The target is a DUF3168 domain-containing protein from Micromonospora.

Target sequence: MTGTNVYAAKKALFDGLAALTAPGQPLEGIQVAYAFPGDVELECVYGGGVRFVHDDETAERWVVTGEVALISVYIRVNRKEPRAVAAADTRCAAIFGQIVSVLRSYPSLGGGMTVTGVTQGQGDYDQPQDETVSVLGVQVRVESQITYGAGG

Starting minibinder sequence: GGLAVAVPDDDGYINIFIFVEDPDKPGSRNVFYFLFDMNNPSEEDKDRFVSVFDSVSPELSIDEFLDTAIESNDLSEEEIDFLRSLLELV

Structure prediction before any mutation:
Amino acid sequence: MTGTNVYAAKKALFDGLAALTAPGQPLEGIQVAYAFPGDVELECVYGGGVRFVHDDETAERWVVTGEVALISVYIRVNRKEPRAVAAADTRCAAIFGQIVSVLRSYPSLGGGMTVTGVTQGQGDYDQPQDETVSVLGVQVRVESQITYGAGG
Amino acid sequence: GGLAVAVPDDDGYINIFIFVEDPDKPGSRNVFYFLFDMNNPSEEDKDRFVSVFDSVSPELSIDEFLDTAIESNDLSEEEIDFLRSLLELV
Repeated sequence: MTGTNVYAAKKALFDGLAALTAPGQPLEGIQVAYAFPGDVELECVYGGGVRFVHDDETAERWVVTGEVALISVYIRVNRKEPRAVAAADTRCAAIFGQIVSVLRSYPSLGGGMTVTGVTQGQGDYDQPQDETVSVLGVQVRVESQITYGAGG
Repeated sequence: GGLAVAVPDDDGYINIFIFVEDPDKPGSRNVFYFLFDMNNPSEEDKDRFVSVFDSVSPELSIDEFLDTAIESNDLSEEEIDFLRSLLELV
């Protein structure tokens, strides 16, 4: 028994997304990583911080509780040209839309963990010399249950 | 300004993003995100869309919303009509 599914959910989410980067798959050519990679590519989807909440109002005492996990997902687009913020933003949104389409079609992560939605976004950009970088941050919501013990 | 991006999928859903400069954080943008089932859009999400659009309209007009959303992707006539239907609520 674990006290939270949040790290298993993050791993399953990113393993699933990474499986879709092959040719002909929805995220073809996009780098997918559990955390910010040391050698970041021009288009990257990576994991960030996690948060979870247990819902004790619906739990049977020391038997089962609901868990809502929020997993930060970042989409980073680097254009090797200056002043391309709108194009980079648009590409971030397109990649994110593809992720949502996949998760809505295949919401099960296994292990009783289910993607139930995506919440608020924040966009940031940077214009280093001769480049444009856009980062779109969102949170993926995963619901599961924590069972405190066999027969309990 | 502002920028709208519309990203439809094969199941009749459409993702809508509104990017506007955050006046309190230079170099950052507020991103307002909506997911609509075009065949049965949520009334709660439509109400939120109207509220958000009213809050950002100085930075993004109805015409700019449509122009930038249409330029960002190859939208079908049905998808464009859906965007117009949201804008009629504004």

All structures and binding effects described here are computed predictions; nothing has been measured.

## Step 1: Position 3

The first mutation changes binder leucine 3 to histidine. The leucine sits in the first strand and rests against Ala86 on a target helix.

Predicted binding is far stronger, and this becomes the running best. His3 lies against target Asp89 and hydrogen-bonds to it. A compact polar ring probably suits this acidic neighbor better than a purely hydrocarbon side chain does.

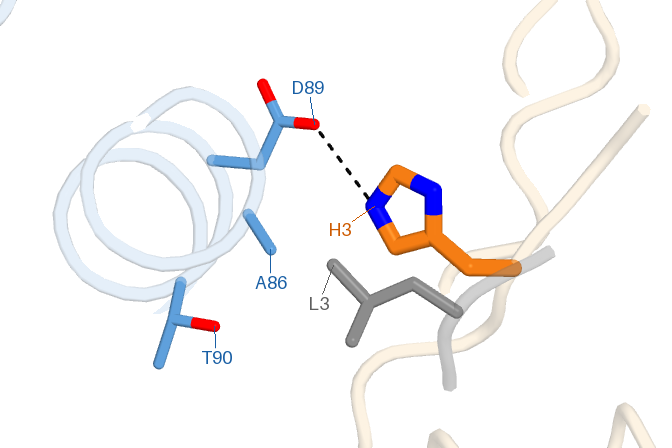
Leucine 3 to histidine, with the old side chain in gray, the new one in orange, and target Ala86, Asp89 and Thr90 in blue. In every panel, a dashed line is a polar contact in that particular model; the description keeps to bonds found in a majority of the models.

## Step 2: Positions 3 and 33

This step changes binder histidine 3 to tyrosine and, in the fourth strand, tyrosine 33 to methionine. The histidine bonds to target Asp89, while the original tyrosine contacts target Phe96 and Val118.

The pair ranks far worse and is dropped. Tyr3 still bonds to Asp89, and Met33 meets target Phe96, Gln120 and Val138. The cost could come from extra bulk at position 3, the loss of an aromatic partner for Phe96, or both.

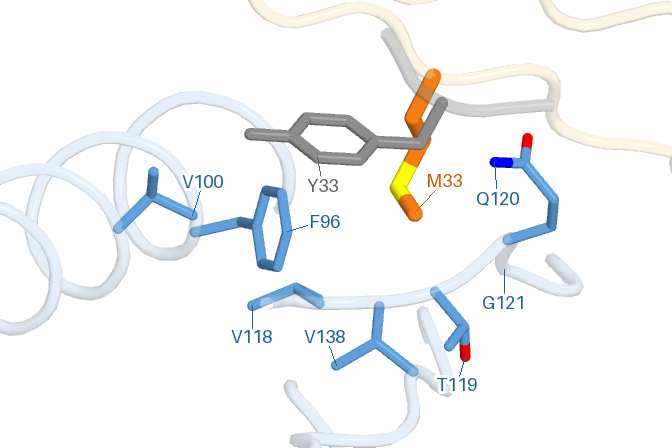
Tyrosine 33 to methionine, near target Phe96, Val118, Gln120 and Val138.

## Step 3: Positions 27 and 29

Next come binder glycine 27 to asparagine, in a loop, and arginine 29 to glutamine, in the third strand. The glycine's backbone pairs with that of target Tyr125, and the arginine forms a salt bridge with target Asp89.

Together they are expected to help, and both join the running best. Asn27 keeps the backbone bond and also leans on Tyr125. Gln29 hydrogen-bonds to Asp89 and preserves the backbone pairing with target Gly123, suggesting that a neutral partner can serve this aspartate.

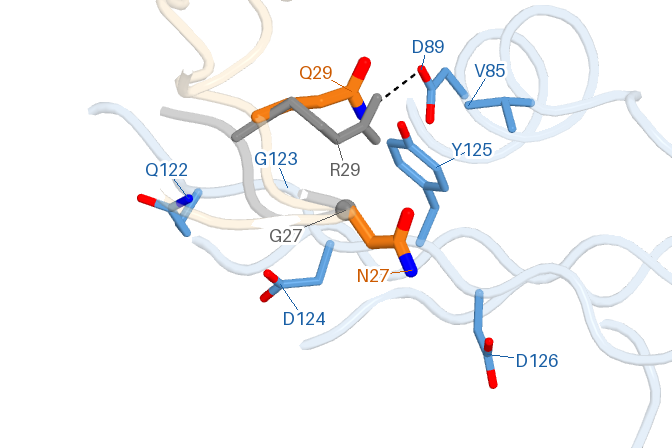
Arginine 29 to glutamine and glycine 27 to asparagine, with target Asp89, Gly123 and Tyr125.

## Step 4: Positions 29 and 33

The binder mutations are glutamine 29 to asparagine and tyrosine 33 to phenylalanine. The glutamine bonds to target Asp89 and lies over target Gly123 and Tyr125; the tyrosine touches target Phe96.

The modelled interaction gets weaker, so neither is kept. Asn29 retains the hydrogen bonds but loses the packing. Phe33 adds contact with target Val100, while binder Arg48 loses a bond to target Gln120. Asparagine may be too short, though the missing tyrosine hydroxyl could also matter.

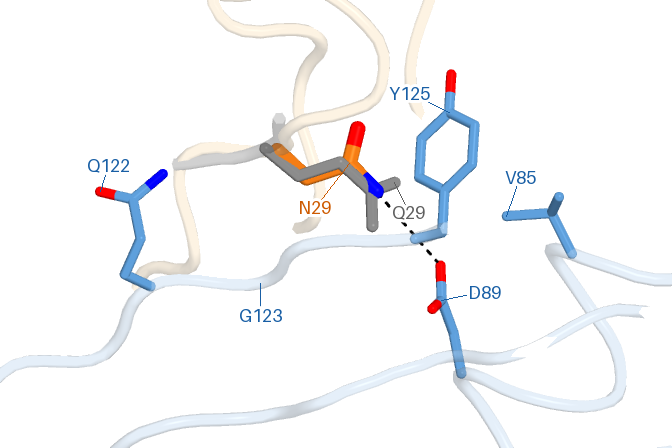
Glutamine 29 to asparagine, beside target Asp89, Gly123 and Tyr125.

## Step 5: Position 7

In the binder's first strand, valine 7 to isoleucine enlarges a side chain that touches target Ala93 and Ala94.

This is predicted to be highly damaging, and valine stays. Ile7 touches the same alanines, and binder Leu35 gains contact with target Arg104. The contacts do not explain the drop.

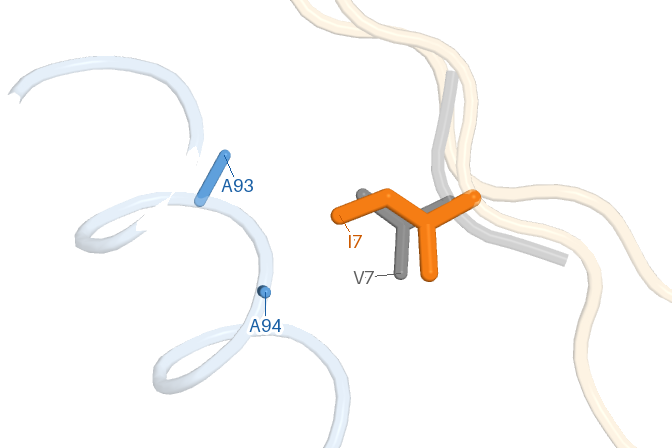
Valine 7 to isoleucine, opposite target Ala93 and Ala94.

## Step 6: Position 35

Leucine 35 to aspartate puts a charge in the binder's fourth strand, where the leucine only grazes target Val100 and Arg104.

Predicted binding is much weaker, and the mutation is discarded even though Asp35 forms a salt bridge with Arg104. Stripping water from a carboxylate near the nonpolar Val100 may cost more than the ion pair returns.

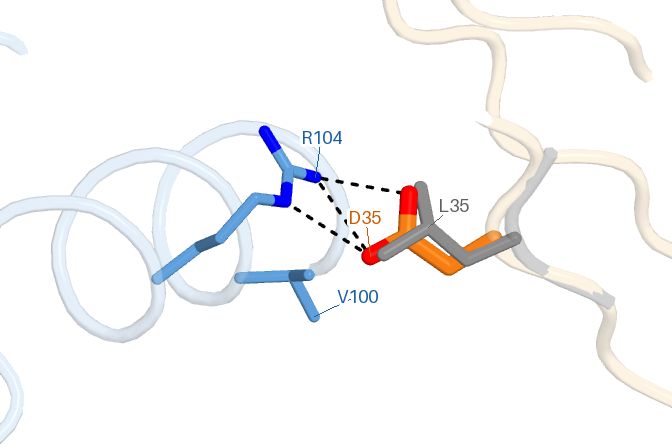
Leucine 35 to aspartate, with target Val100 and Arg104.

## Step 7: Positions 31 and 32

Two binder neighbors change: valine 31 to glutamate and phenylalanine 32 to asparagine. The valine, in the third strand, shares a backbone hydrogen bond with target Gly121 and nestles against target Gln122 and Leu136. The phenylalanine, in the following loop, contacts target Gln120.

The variant ranks far worse and is set aside. It cannot be placed reliably on the target, so its contacts are unknown. Forcing a charge against Leu136 is one plausible cause.

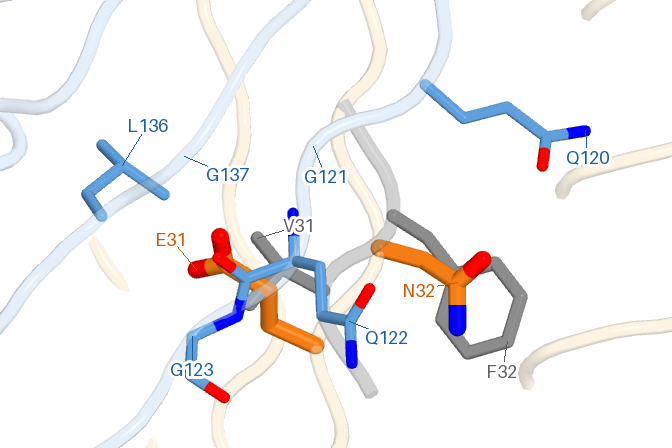
Valine 31 to glutamate and phenylalanine 32 to asparagine, near target Gln120, Gly121, Gln122 and Leu136.

## Step 8: Positions 15 and 32

This step combines binder asparagine 15 to glutamine, in the second strand, with phenylalanine 32 to proline. The asparagine scarcely reaches target Gly97 and Val100, and the phenylalanine rests on target Gln120.

The combination is predicted to be advantageous and becomes the running best. Gln15 contacts both helix residues and bonds to the backbone of Gly97, while Pro32 only brushes Gln120. Binder Asp9 gains a bond to target Ser101. Glutamine's reach or a stiffer loop could be responsible; this step cannot separate them.

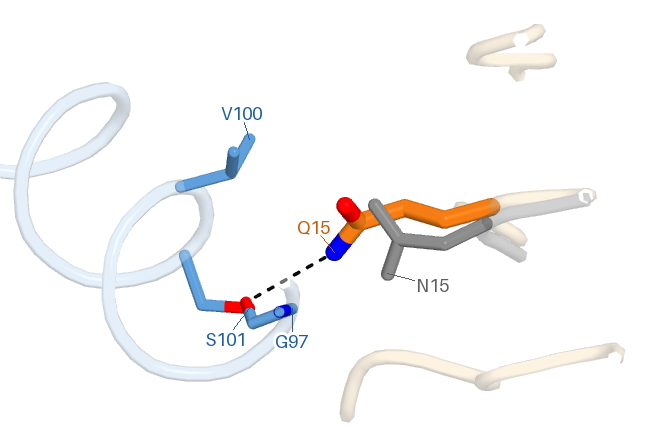
Asparagine 15 to glutamine, facing target Gly97, Val100 and Ser101.

## Step 9: Position 7 again

Binder valine 7 to isoleucine returns on the new running best, where the valine only skims target Ala93, Ala94 and Gly97.

This time it is predicted to be tolerated, with no clear gain, so valine remains. Ile7 reaches Ala93. The contrast with step 5 suggests that a mutation's effect depends on the surrounding design.

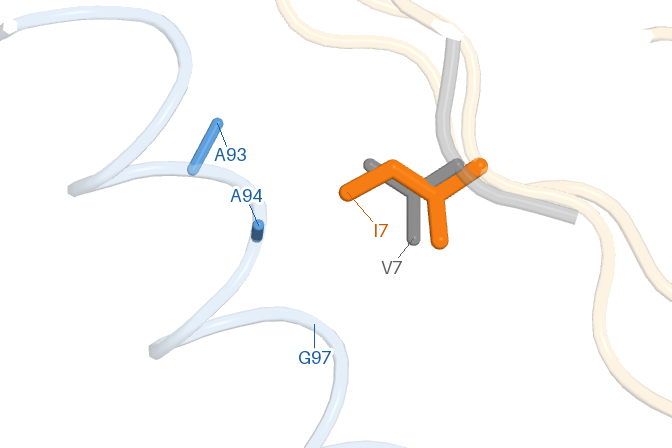
Valine 7 to isoleucine, with target Ala93, Ala94 and Gly97.

## Step 10: Positions 5 and 30

The binder changes are valine 5 to alanine in the first strand and asparagine 30 to glutamine in the third. The valine sits against target Thr90 and Ala93, while the asparagine hardly meets target Gly121.

Predicted binding is about the same, and the running best stands. Ala5 gives up most of the valine's contact, and Gln30 stays peripheral. New contacts from binder Val7 to Ala93 and binder Ser72 to Thr90 may compensate.

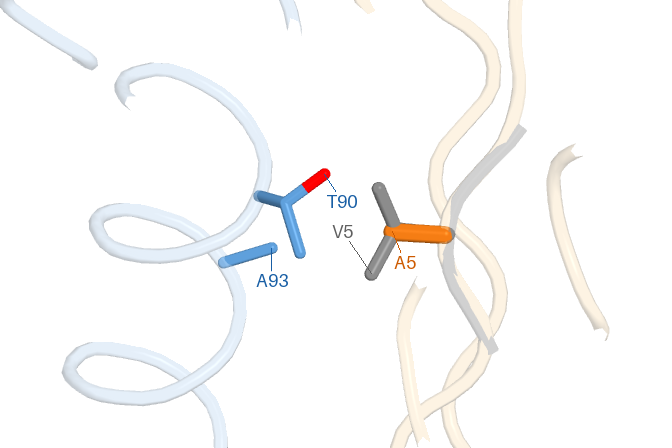
Valine 5 to alanine, beside target Thr90 and Ala93.

## Step 11: Positions 5 and 9

Valine 5 to isoleucine and aspartate 9 to threonine both alter the binder's first strand. The valine touches target Thr90 and Ala93; the aspartate bonds to target Ser101 and forms a salt bridge with target Arg104.

The modelled interaction gets much weaker, and neither is retained. Ile5 adds contact with target Asp89, but Thr9 loses both polar links. That loss is a likely cause, although the larger isoleucine may also disturb neighboring side chains.

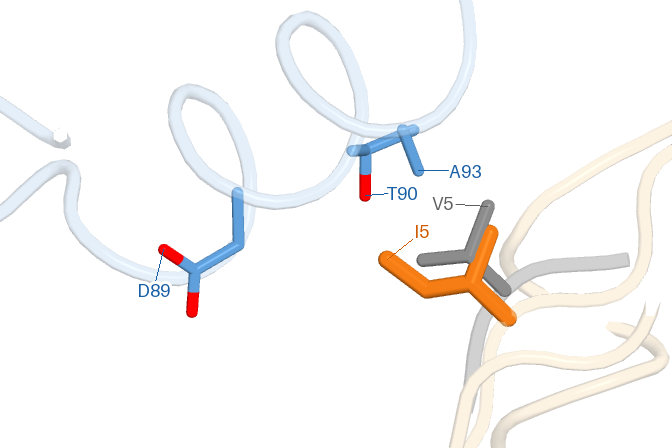
Valine 5 to isoleucine, near target Asp89, Thr90 and Ala93.

## Step 12: Positions 5 and 19

Binder valine 5 to glutamine is paired with phenylalanine 19 to valine, in the second strand. On the target helix, the original valine covers Thr90 and Ala93, and the phenylalanine covers Asp89 and Ala93.

These mutations are expected to hurt badly and are left behind. Gln5 gains a bond to Thr90, but Val19 hardly reaches Asp89, and binder Glu21 loses its bond to target Tyr125. Removing the ring may leave a gap that the new bond cannot offset.

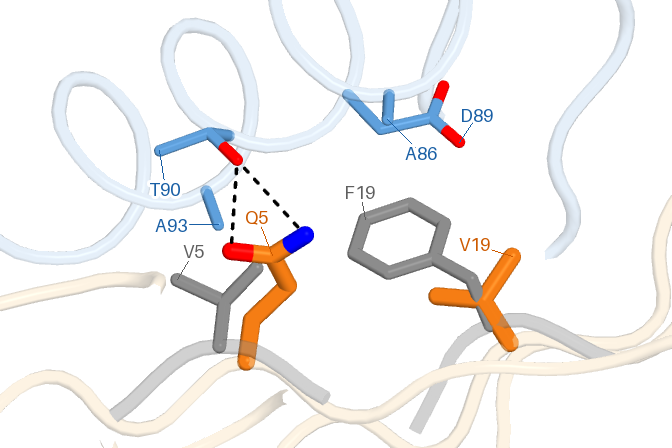
Valine 5 to glutamine and phenylalanine 19 to valine, with target Asp89, Thr90 and Ala93.

## Step 13: Position 15

Binder glutamine 15 to glutamate replaces an amide with an acid of similar shape. The glutamine bonds to the backbone of target Gly97 and touches target Val100.

The design ranks far worse, so glutamine stays. No dependable model of the complex emerges. Charged glutamate cannot donate a hydrogen bond and probably suits this partly nonpolar spot less well than either neutral amide.

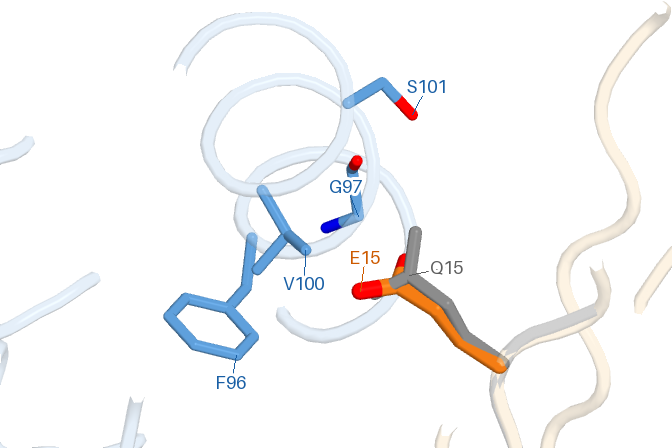
Glutamine 15 to glutamate, overlaid on the earlier design's pose, near target Phe96, Gly97, Val100 and Ser101.

## Step 14: Positions 9 and 31

Aspartate 9 to tryptophan and valine 31 to phenylalanine add aromatic side chains to the binder. The aspartate engages target Ser101 and Arg104, and the valine fits against target Gly121, Gln122 and Leu136.

Predicted binding is far weaker, and the running best is unchanged. The variant's placement is too uncertain to assign contacts. A lost salt bridge, crowding at position 31, or both could account for the result.

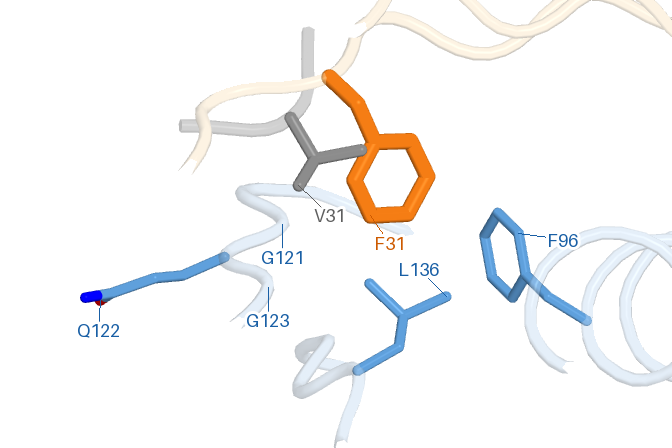
Valine 31 to phenylalanine, among target Phe96, Gly121, Gln122 and Leu136.

## Step 15: Position 3 again

Binder histidine 3 to methionine replaces a ring that touches target Ala86 and bonds to target Asp89.

The variant ranks worse, and histidine is kept. Met3 touches both residues but makes no hydrogen bond. As in step 1, the polar link appears to offer something that nonpolar contact does not.

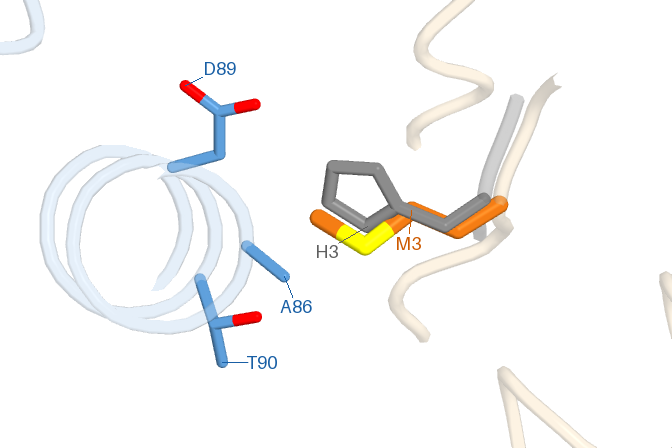
Histidine 3 to methionine, with target Ala86, Asp89 and Thr90.

## Step 16: Position 31

Binder valine 31 to tyrosine is tested alone, at the spot where valine meets target Gly121, Gln122 and Leu136.

The mutation is predicted to be severely damaging and is not adopted. No trustworthy bound arrangement is found. The ring is probably too large to let the binder and target backbones pair closely.

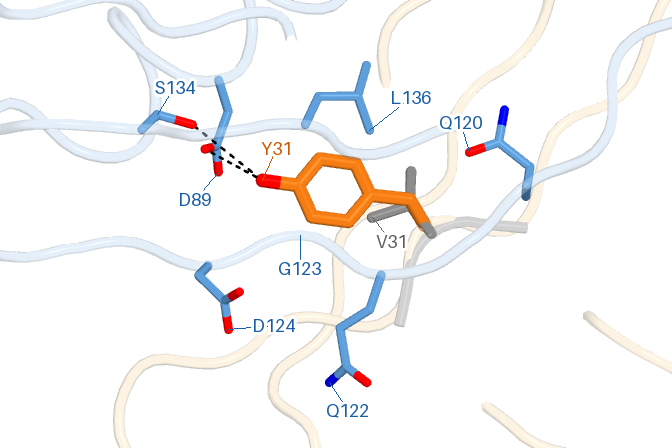
Valine 31 to tyrosine, near target Gln122, Gly123 and Leu136.

## Step 17: Positions 15 and 27

Glutamine 15 to asparagine and asparagine 27 to glycine restore two of the binder's starting residues. Beforehand, Gln15 contacts target Gly97 and Val100, and Asn27 leans on target Tyr125.

The modelled interaction is essentially unchanged, and the running best holds. Asn15 loses the bond to Gly97, while Gly27 keeps only its backbone bond to Tyr125. The lost contacts therefore seem dispensable. Binder Gln29 and Pro32 may have mattered more in steps 3 and 8, though neither is tested alone.

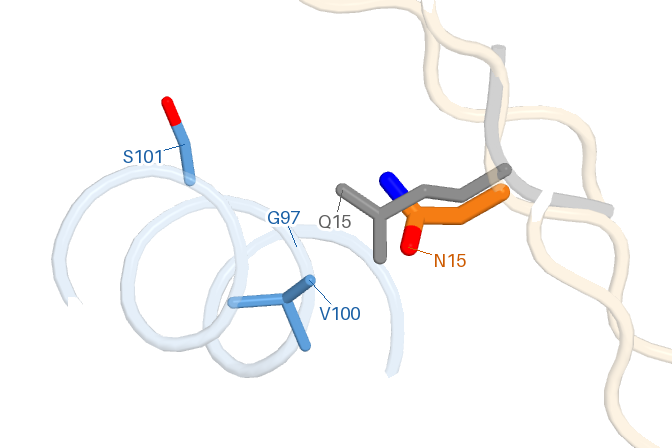
Glutamine 15 to asparagine, facing target Gly97, Val100 and Ser101.

## Step 18: Positions 3 and 29

The binder mutations are histidine 3 to tyrosine and glutamine 29 to arginine. Both old residues hydrogen-bond to target Asp89, and the glutamine also covers target Gly123 and Tyr125.

This pair is expected to hurt and is not carried forward. Tyr3 bonds to Asp89, and Arg29 restores the salt bridge but no longer packs against Gly123, though their backbone bond persists. Larger side chains may fit less well around Asp89, but neither can be singled out.

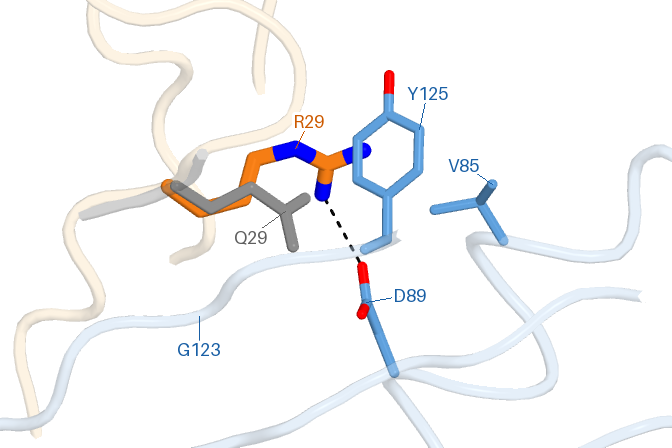
Glutamine 29 to arginine, beside target Val85, Asp89, Gly123 and Tyr125.

## What the predictions favor

The overall best is the design from step 8, with predicted binding far stronger than the start's. It carries leucine 3 to histidine, asparagine 15 to glutamine, glycine 27 to asparagine, arginine 29 to glutamine and phenylalanine 32 to proline.

Final sequence: GGHAVAVPDDDGYIQIFIFVEDPDKPNSQNVPYFLFDMNNPSEEDKDRFVSVFDSVSPELSIDEFLDTAIESNDLSEEEIDFLRSLLELV

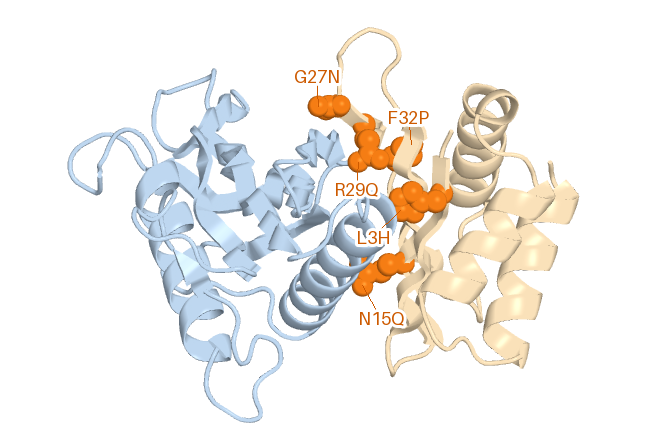
The final complex, with the target in pale blue, the binder in pale orange and the side chains that differ from the start as orange spheres.

Around target Asp89, the predictions favor moderately sized hydrogen-bonding partners: histidine at binder position 3, the only gain traced to a single mutation, and probably glutamine at 29. Binder positions 27, 29 and 31 pair their backbones with target Tyr125, Gly123 and Gly121, and a small nonpolar valine is preferred at 31.

Along the target helix, the favored binder keeps Phe17 and Phe19 against target Ala93, a neutral amide at 15, and Asp9, Asp11 and Leu35 around target Arg104. It also has proline at 32 and tyrosine at 33. Support for binder positions 9, 19, 29, 32 and 33 comes only from paired mutations, and 11 and 17 are untested.

The predictions argue against negative charge at binder positions 15 and 35, and against large rings, and probably charge, at 31. Extra bulk at 5 or 7 brings no predicted benefit, and a new salt bridge or hydrogen bond is not in itself a reason to keep a mutation.